# Nanobody substitutions against a bacterial ferritin-like domain-containing protein

Target, a bacterial ferritin-like domain-containing protein: MTNLNLADTLATIKARQWMLTDIDWNAPGADLIRDDQRDDLKAFMSDLMWIEHVGARAFAGLALHAPTEELKEIYRYFHAEEQKHANAELALMKRWNLLEEGEIPCRV

Starting nanobody, numbered sequentially rather than by an antibody scheme: QVQLVESGGGLVQPRGSLRLSCAASGFEAIQPFSSWYRQAPGKEREMVSTIGIMVDWPNYSDSVKGRFTISRDNAKNTVYLHMNSLKPEDTAVYYCNAPLPPHYPWGQGTQVTVSS

Folding the sequences together gives this model.
């Protein structure tokens, strides 16, 4: 087994955190989406968001039940990472006008 | 930008019930995931429950499972924590959180006090 140091791992994770505000939400590029691409792009982004949901829920469960406080905290950060991915994808779908007002993507 | 406001706390007797609310307003009020945390005096903030918008797969800490229920009302952009069978050890400031800029901001929270 590699000599994984959970305290060093956690310190690295904390140092590498990013926030949704680090993304330039005003960056150009949305106008490059052709009308004939929108349905496929919506389906793709909805699938990505669902995958992020699955991951986020899994890490929340791991964080709640992990055997040590360091491992719980690592899993909380992993959970937060998946949440940020899902939030970014939802925000992009709204910015790209792929969702109607109030619509929840990819209802299963 | 999104603003999150917790409300619904108070003083309650043991075995009592409360419903906490986390109202989201602002530009991106719909949140893909919402979480409730709590912080008791002298303790670290801990995750209590989570819920997502696409699939209703709530998670609960062992300490609250079976007693608390998380739910959401997407029309009101509001997430609820229904707390039943309250115990003195549930006394804490309760926070809702979503991964919002900047730096996962914490609100003031809402105080829940369960008398002994």

All structures and binding outcomes here come from a structure prediction model, and none has been measured experimentally.

## CDR contacts with the target's helices and loops

Step 1, W57G+P99R, underperforms the starting design by a wide margin in silico. The binder's W57, in CDR2, originally rests against target V54 and R57, while P99 in CDR3 meets target Q83. The variant cannot be placed reliably on the target. Glycine removes a broad aromatic surface and arginine replaces a compact ring with a long, charged chain, so either could be responsible.

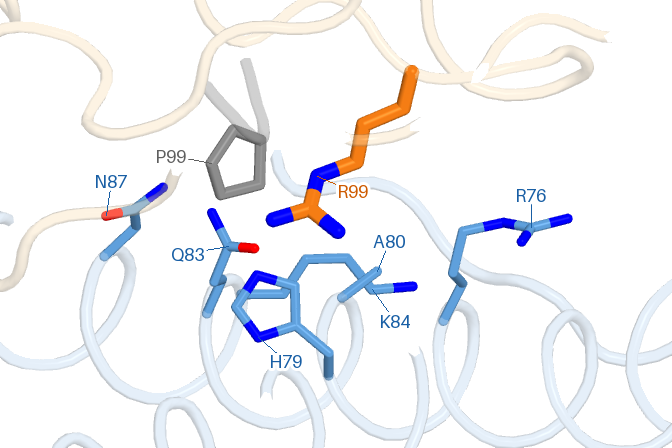
P99R overlaid on the earlier pose near target H79, Q83 and K84, with the old side chain gray, the new one orange and target residues blue. In every panel, a dashed line is a polar contact in that particular model; the description keeps to bonds found in a majority of the models.

In step 2, I30G+P99L is predicted to weaken binding. The binder's I30, in CDR1, covers a hydrophobic patch formed by target L90 and I104, which glycine has no side chain to reach. Leucine at 99 keeps the site nonpolar but gives up proline's backbone restraint. No dependable binding mode emerges to distinguish these effects.

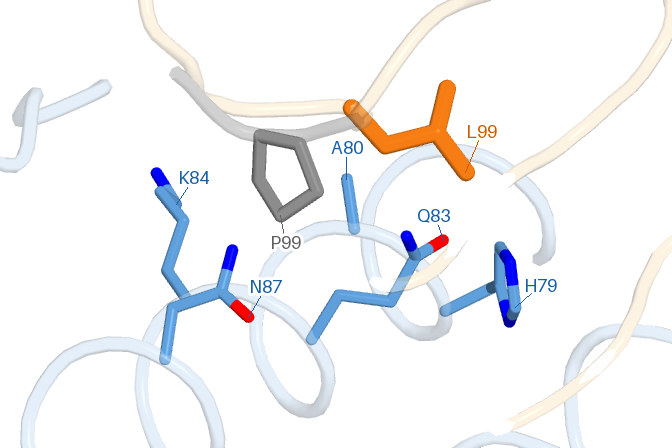
P99L superimposed on the earlier pose, beside target A80, Q83 and K84.

With G52Y+I53R in step 3, the modelled interface deteriorates. In the starting CDR2, G52 grazes target H53, and I53 makes a backbone hydrogen bond to that histidine while contacting target M49 and I104. The variant's placement is uncertain. Tyrosine may crowd the helix, and arginine seems poorly matched to the nonpolar neighbours.

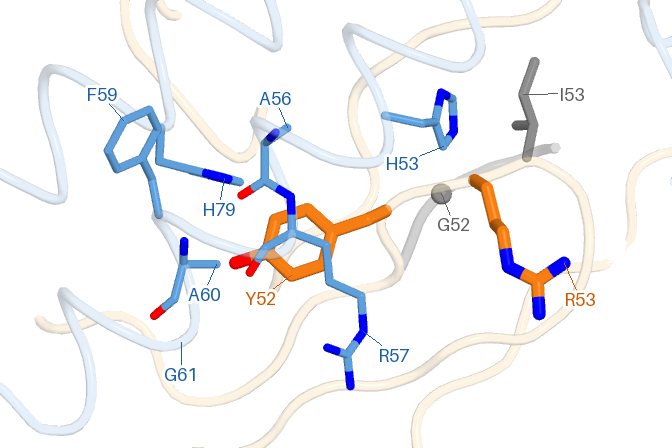
G52Y+I53R laid onto the earlier pose, with target H53, A56, R57 and H79.

Step 4, S35Y+P101R, is predicted to be deleterious. The binder's S35 in CDR1 only brushes target H79, and P101 in CDR3 has no consistent partner, yet the variant lacks a reliable pose. The original contacts do not explain this, though added bulk or an altered loop shape might.

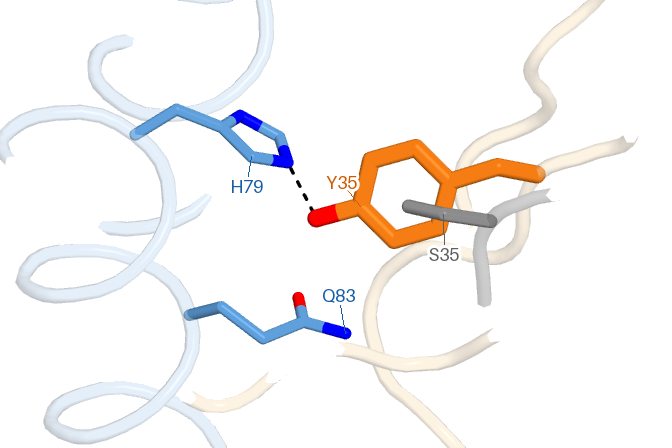
S35Y beside target H79 and Q83.

M54S+W57Q, step 5, underperforms in silico. The binder's M54 normally nestles among target M49, W50, H53, P105 and C106, close to the surface covered by W57. Both CDR2 substitutions trade hydrophobic bulk for smaller polar groups. The resulting complex is uncertain, plausibly because too little nonpolar surface remains to bury.

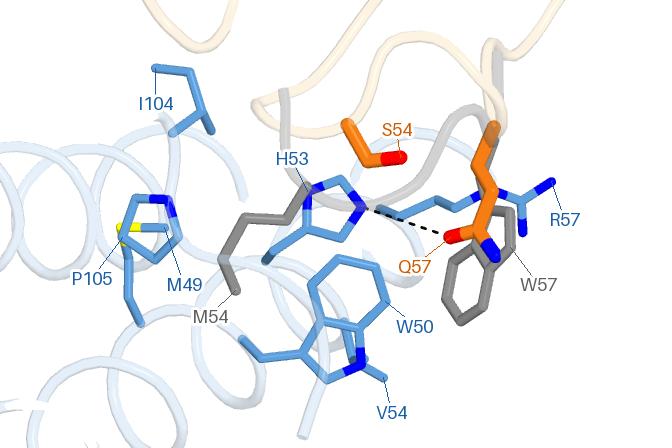
M54S+W57Q with target M49, W50, H53, V54 and R57.

At step 6, F33W+G52R is predicted to weaken binding greatly. The CDR1 residue F33 sits among target H53, A56, R57, H79 and Q83, spanning helical segments. No trustworthy pose is obtained for the variant. Tryptophan may be too large for this niche, or arginine may not fit where binder G52 approaches target H53.

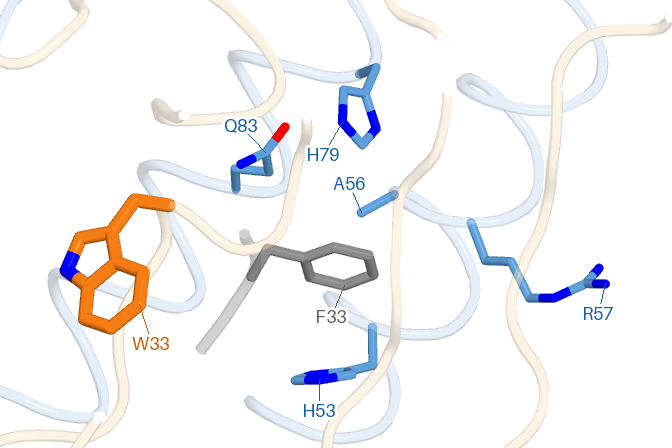
F33W overlaid on the earlier pose among target H53, A56, R57, H79 and Q83.

The modelled interface deteriorates in step 7 with N59Y+L100K. In CDR2, N59 hydrogen-bonds to the backbone of target R57 and touches target L64, whereas L100 in CDR3 has no persistent contact. The variant does not dock convincingly. Tyrosine probably cannot reproduce the short polar reach of asparagine, although the lysine could also contribute.

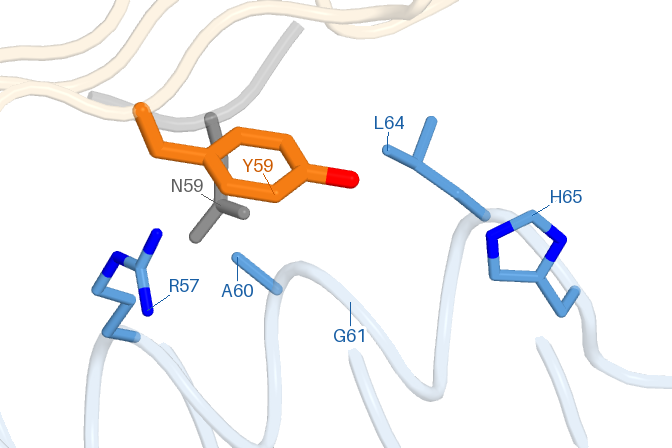
N59Y near target R57, L64 and H65.

Step 8 introduces I30E+H103A and is predicted to be deleterious. Glutamate puts a charge where binder I30 meets target L90 and I104, and alanine removes the CDR3 ring that leans on target M19. The new arrangement is unresolved, but shedding water from a carboxylate beside nonpolar residues would be costly.

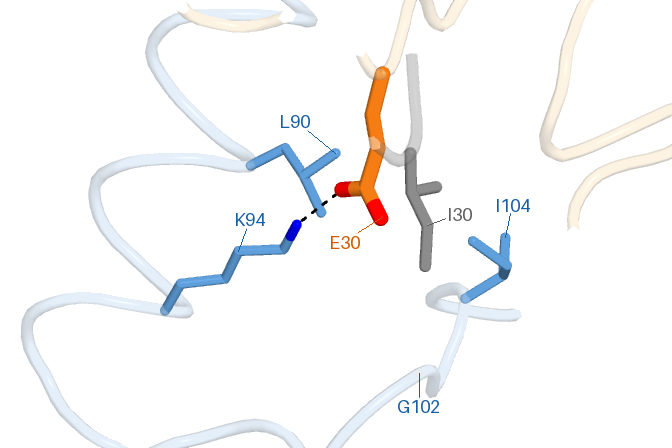
I30E near target L90, K94 and I104.

In step 9, F33K+P58Y underperforms severely in silico, and the starting sequence remains the best design so far. Lysine replaces the binder's aromatic ring with a flexible cation close to target R57, which might repel it. The CDR2 residue P58 makes only glancing contact with that arginine but may help shape its loop. The variant has no well-defined placement.

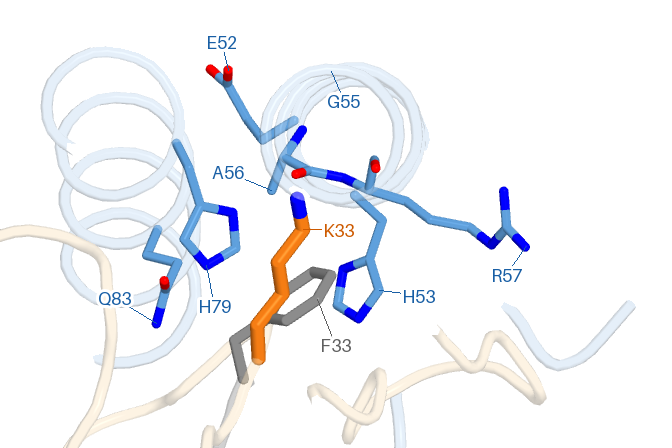
F33K superimposed on the earlier pose, with target H53, R57, H79 and Q83.

Step 10, P32I+N59D, is predicted to strengthen binding and becomes the best design so far. In CDR1, I32 retains proline's contacts with target A86 and N87, exchanges target M49 for H53, and adds a backbone hydrogen bond to target Q83. In CDR2, D59 stays against target L64, replaces the hydrogen bond to the backbone of target R57 with a salt bridge, and hydrogen-bonds to target H65. Binder M54 loses touch with target P105. The new polar interactions plausibly outweigh that loss, though neither substitution can be credited alone.

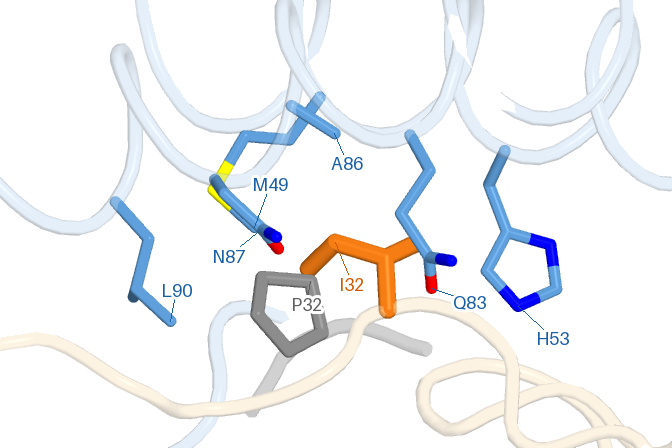
P32I among target M49, H53, Q83, A86 and N87.

## Around target H53, R57 and H79

F33Q+G52Q in step 11 underperforms the best design so far in silico. Binder Q33 keeps none of phenylalanine's steady contacts, although Q52 now touches and hydrogen-bonds to target H79. The nanobody shifts, gaining contacts such as its F27 with target L20, while its I30 leaves target I104 and its I32 leaves target A86. The new interactions apparently do not make up for those lost.

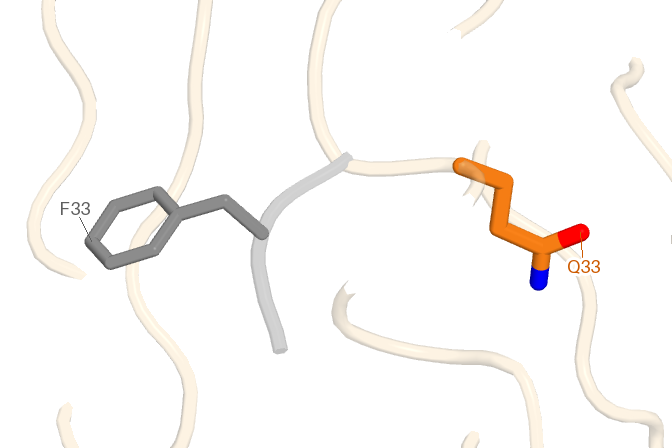
F33Q, with the previous binder laid onto the new pose.

Step 12, D59W+L100D, is predicted to be strongly deleterious. Tryptophan removes the binder carboxylate that pairs with target R57 and hydrogen-bonds to target H65. Aspartate adds a charge in place of L100, which by now lies against target Y77. Either change could explain why the variant finds no reliable orientation.

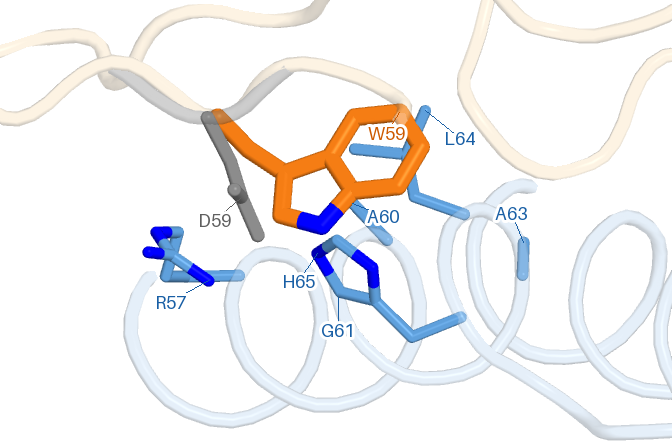
D59W overlaid on the earlier pose beside target R57, L64 and H65.

With S34T+N97G in step 13, the modelled interface improves, and both substitutions are carried forward. The CDR1 residue S34 skims target Q83, whereas T34 has no lasting contact, and position 97 in CDR3 has none before or after. Direct contacts do not account for the gain. An effect on how the loops are supported is possible.

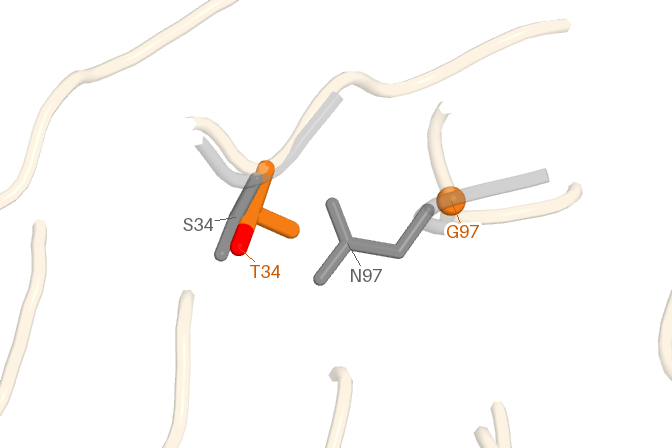
S34T+N97G in the binder, with no target residue near enough to be drawn.

In step 14, I53V+W57F is predicted to weaken binding sharply. Binder V53 still reaches target I104 but lacks the backbone hydrogen bond to target H53. F57 keeps its contact and backbone hydrogen bond with target R57, yet no longer covers target W50, H53 and V54. Binder I32 also loses its packing against target Q83. Both changes are chemically conservative, which suggests that side-chain reach matters here as well as hydrophobicity.

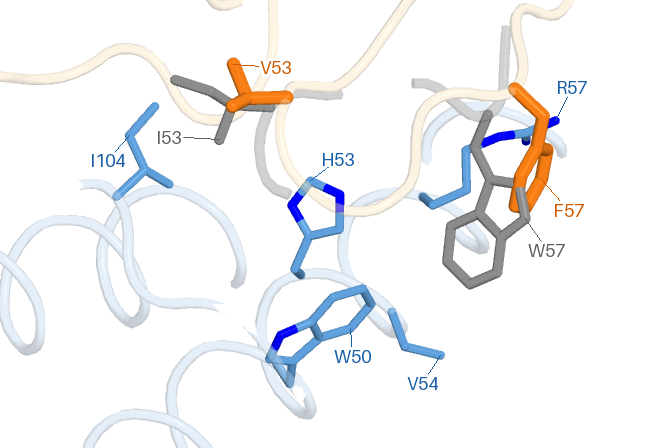
I53V+W57F with target W50, H53, V54, R57 and I104.

## CDR3 and the CDR1 and CDR2 surfaces

Step 15, A98N+Y104F, underperforms in silico. Within CDR3, A98 only just reaches target Q83, whereas N98 hydrogen-bonds to target H79 and lies against it and A80. F104 loses tyrosine's contact with target K84. Other contacts form, including a hydrogen bond from binder S35 to target H79, but binder I32 and F33 both part from target H53, and F33 also leaves target A56. The gains may come at the expense of more valuable CDR1 packing.

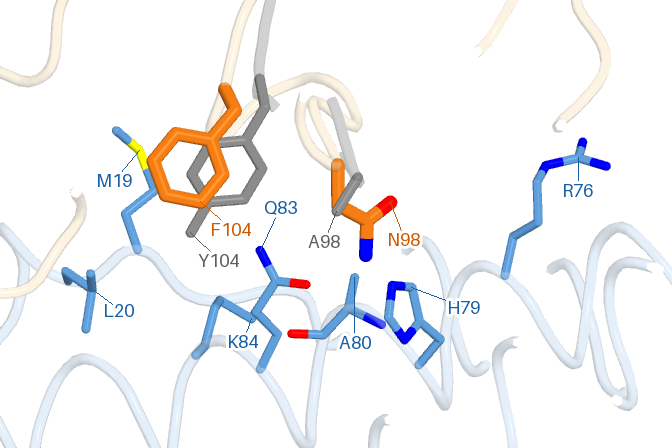
A98N+Y104F near target H79, A80, Q83 and K84.

For M54F+H103E, step 16, the predicted effect is deleterious. Binder F54 keeps methionine's contacts with target M49, W50 and H53 and extends to I104 and P105, but the backbone hydrogen bond to target H53 disappears. In CDR3, H103 rests on target Q17, while E103 merely grazes Q17 and M19. Broader coverage at 54 seems insufficient to offset these losses.

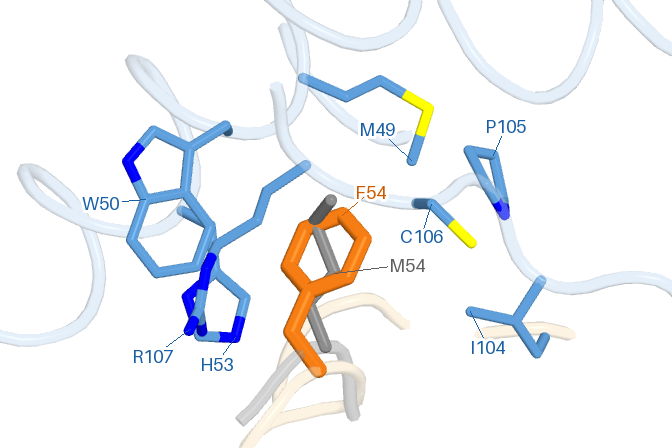
M54F among target M49, W50, H53, I104 and P105.

At step 17, D59Y+L100G makes the modelled interface deteriorate markedly. Tyrosine cannot form the salt bridge between binder D59 and target R57, and glycine removes the side chain now lying against target R76 and Y77. The variant's position is unreliable. Every design with an aromatic residue at 59 underperforms, but each also changes position 100, so the causes remain entangled.

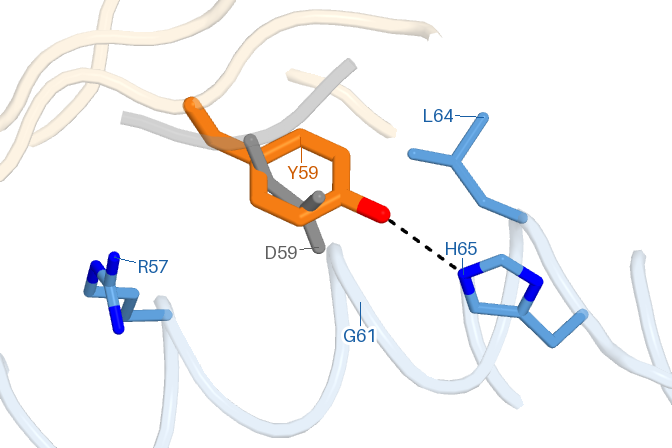
D59Y beside target R57, G61, L64 and H65.

Q31L+L100T, step 18, outperforms the best design so far in silico and replaces it. In CDR1, Q31 lightly touches target Q83 and N87, while L31 has no regular partner. In CDR3, T100 meets target K84 instead of R76 and Y77. Neighbouring P101 gains contact with target A80 and a backbone hydrogen bond to target K84, and P102 reaches target M19. Threonine may let the loop settle more closely, although an indirect contribution from L31 cannot be excluded.

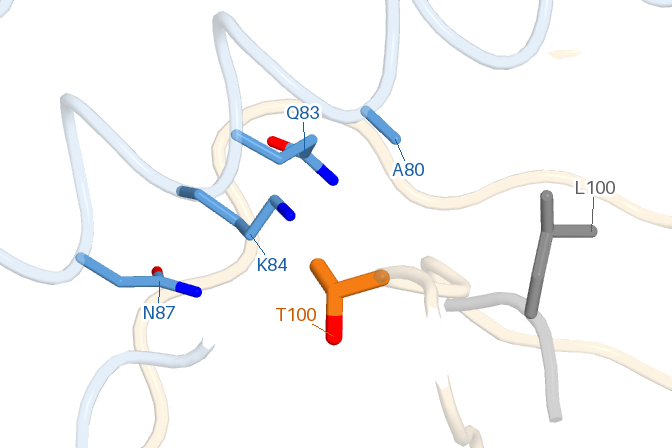
L100T near target A80, Q83 and K84, with the previous binder laid onto the new pose.

Step 19, E28W+W57E, is predicted to weaken binding substantially and is not kept. In CDR1, E28 scarcely meets target K94, whereas W28 spreads over target L20, W25, N87 and A91. Binder E57 retains the backbone hydrogen bond to target R57 but loses all of tryptophan's packing. Backbone hydrogen bonds from binder M54 to target H53 and from P58 to target R57 also vanish. New contacts at the rim appear unable to compensate for a loosened CDR2.

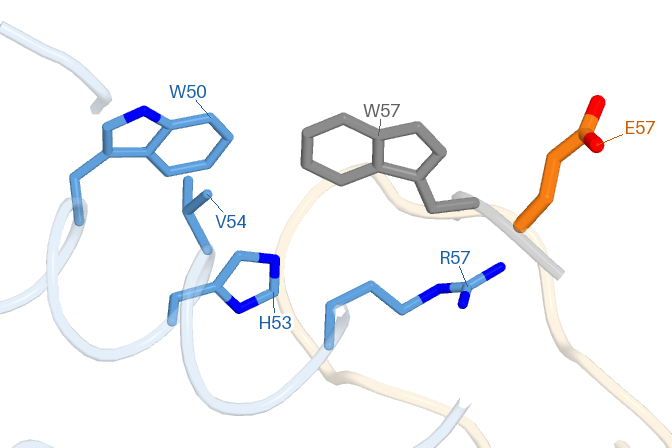
W57E with target W50, H53, V54 and R57.

## The whole interface

The best design overall comes from step 18 and carries Q31L+P32I+S34T+N59D+N97G+L100T. It far outperforms the starting nanobody in silico, and its interface is predicted with confidence.

Final sequence: QVQLVESGGGLVQPRGSLRLSCAASGFEAILIFTSWYRQAPGKEREMVSTIGIMVDWPDYSDSVKGRFTISRDNAKNTVYLHMNSLKPEDTAVYYCGAPTPPHYPWGQGTQVTVSS

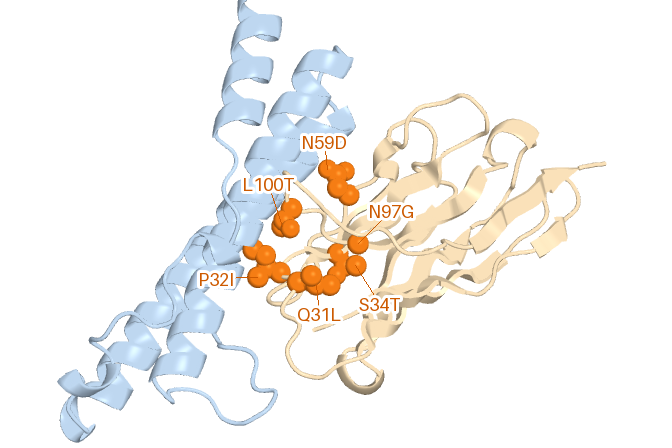
The final complex, with the target pale blue, the binder pale orange and the side chains that differ from the start as orange spheres.

The predictions favor a binder that covers the target helix from M49 to R57 with closely fitted aromatic and aliphatic groups. Binder F33 bridges from target H53 and A56 toward H79, and W57 spans target W50, H53, V54 and R57. Binder I53 and M54 combine nonpolar packing with backbone hydrogen bonds to target H53. Isoleucines at binder positions 30 and 32 extend the coverage to target A86, L90 and I104.

Around this core, the favored design has a short acidic side chain at binder position 59, engaging target R57 and H65. Its CDR3 presents T100, P101 and P102 to the surface formed by target K84, A80, Q17 and M19. It also keeps G52 and P99, and carries L31, T34 and G97, which make no steady contact.

The predictions argue against shrinking binder W57, replacing F33 with a larger or polar residue, enlarging G52, placing an aromatic ring at 59, or putting charge at 30 or 53. Because the substitutions come in pairs, these individual preferences are inferences. Taken together, the models favor added contacts that leave the core packing and its backbone hydrogen bonds intact.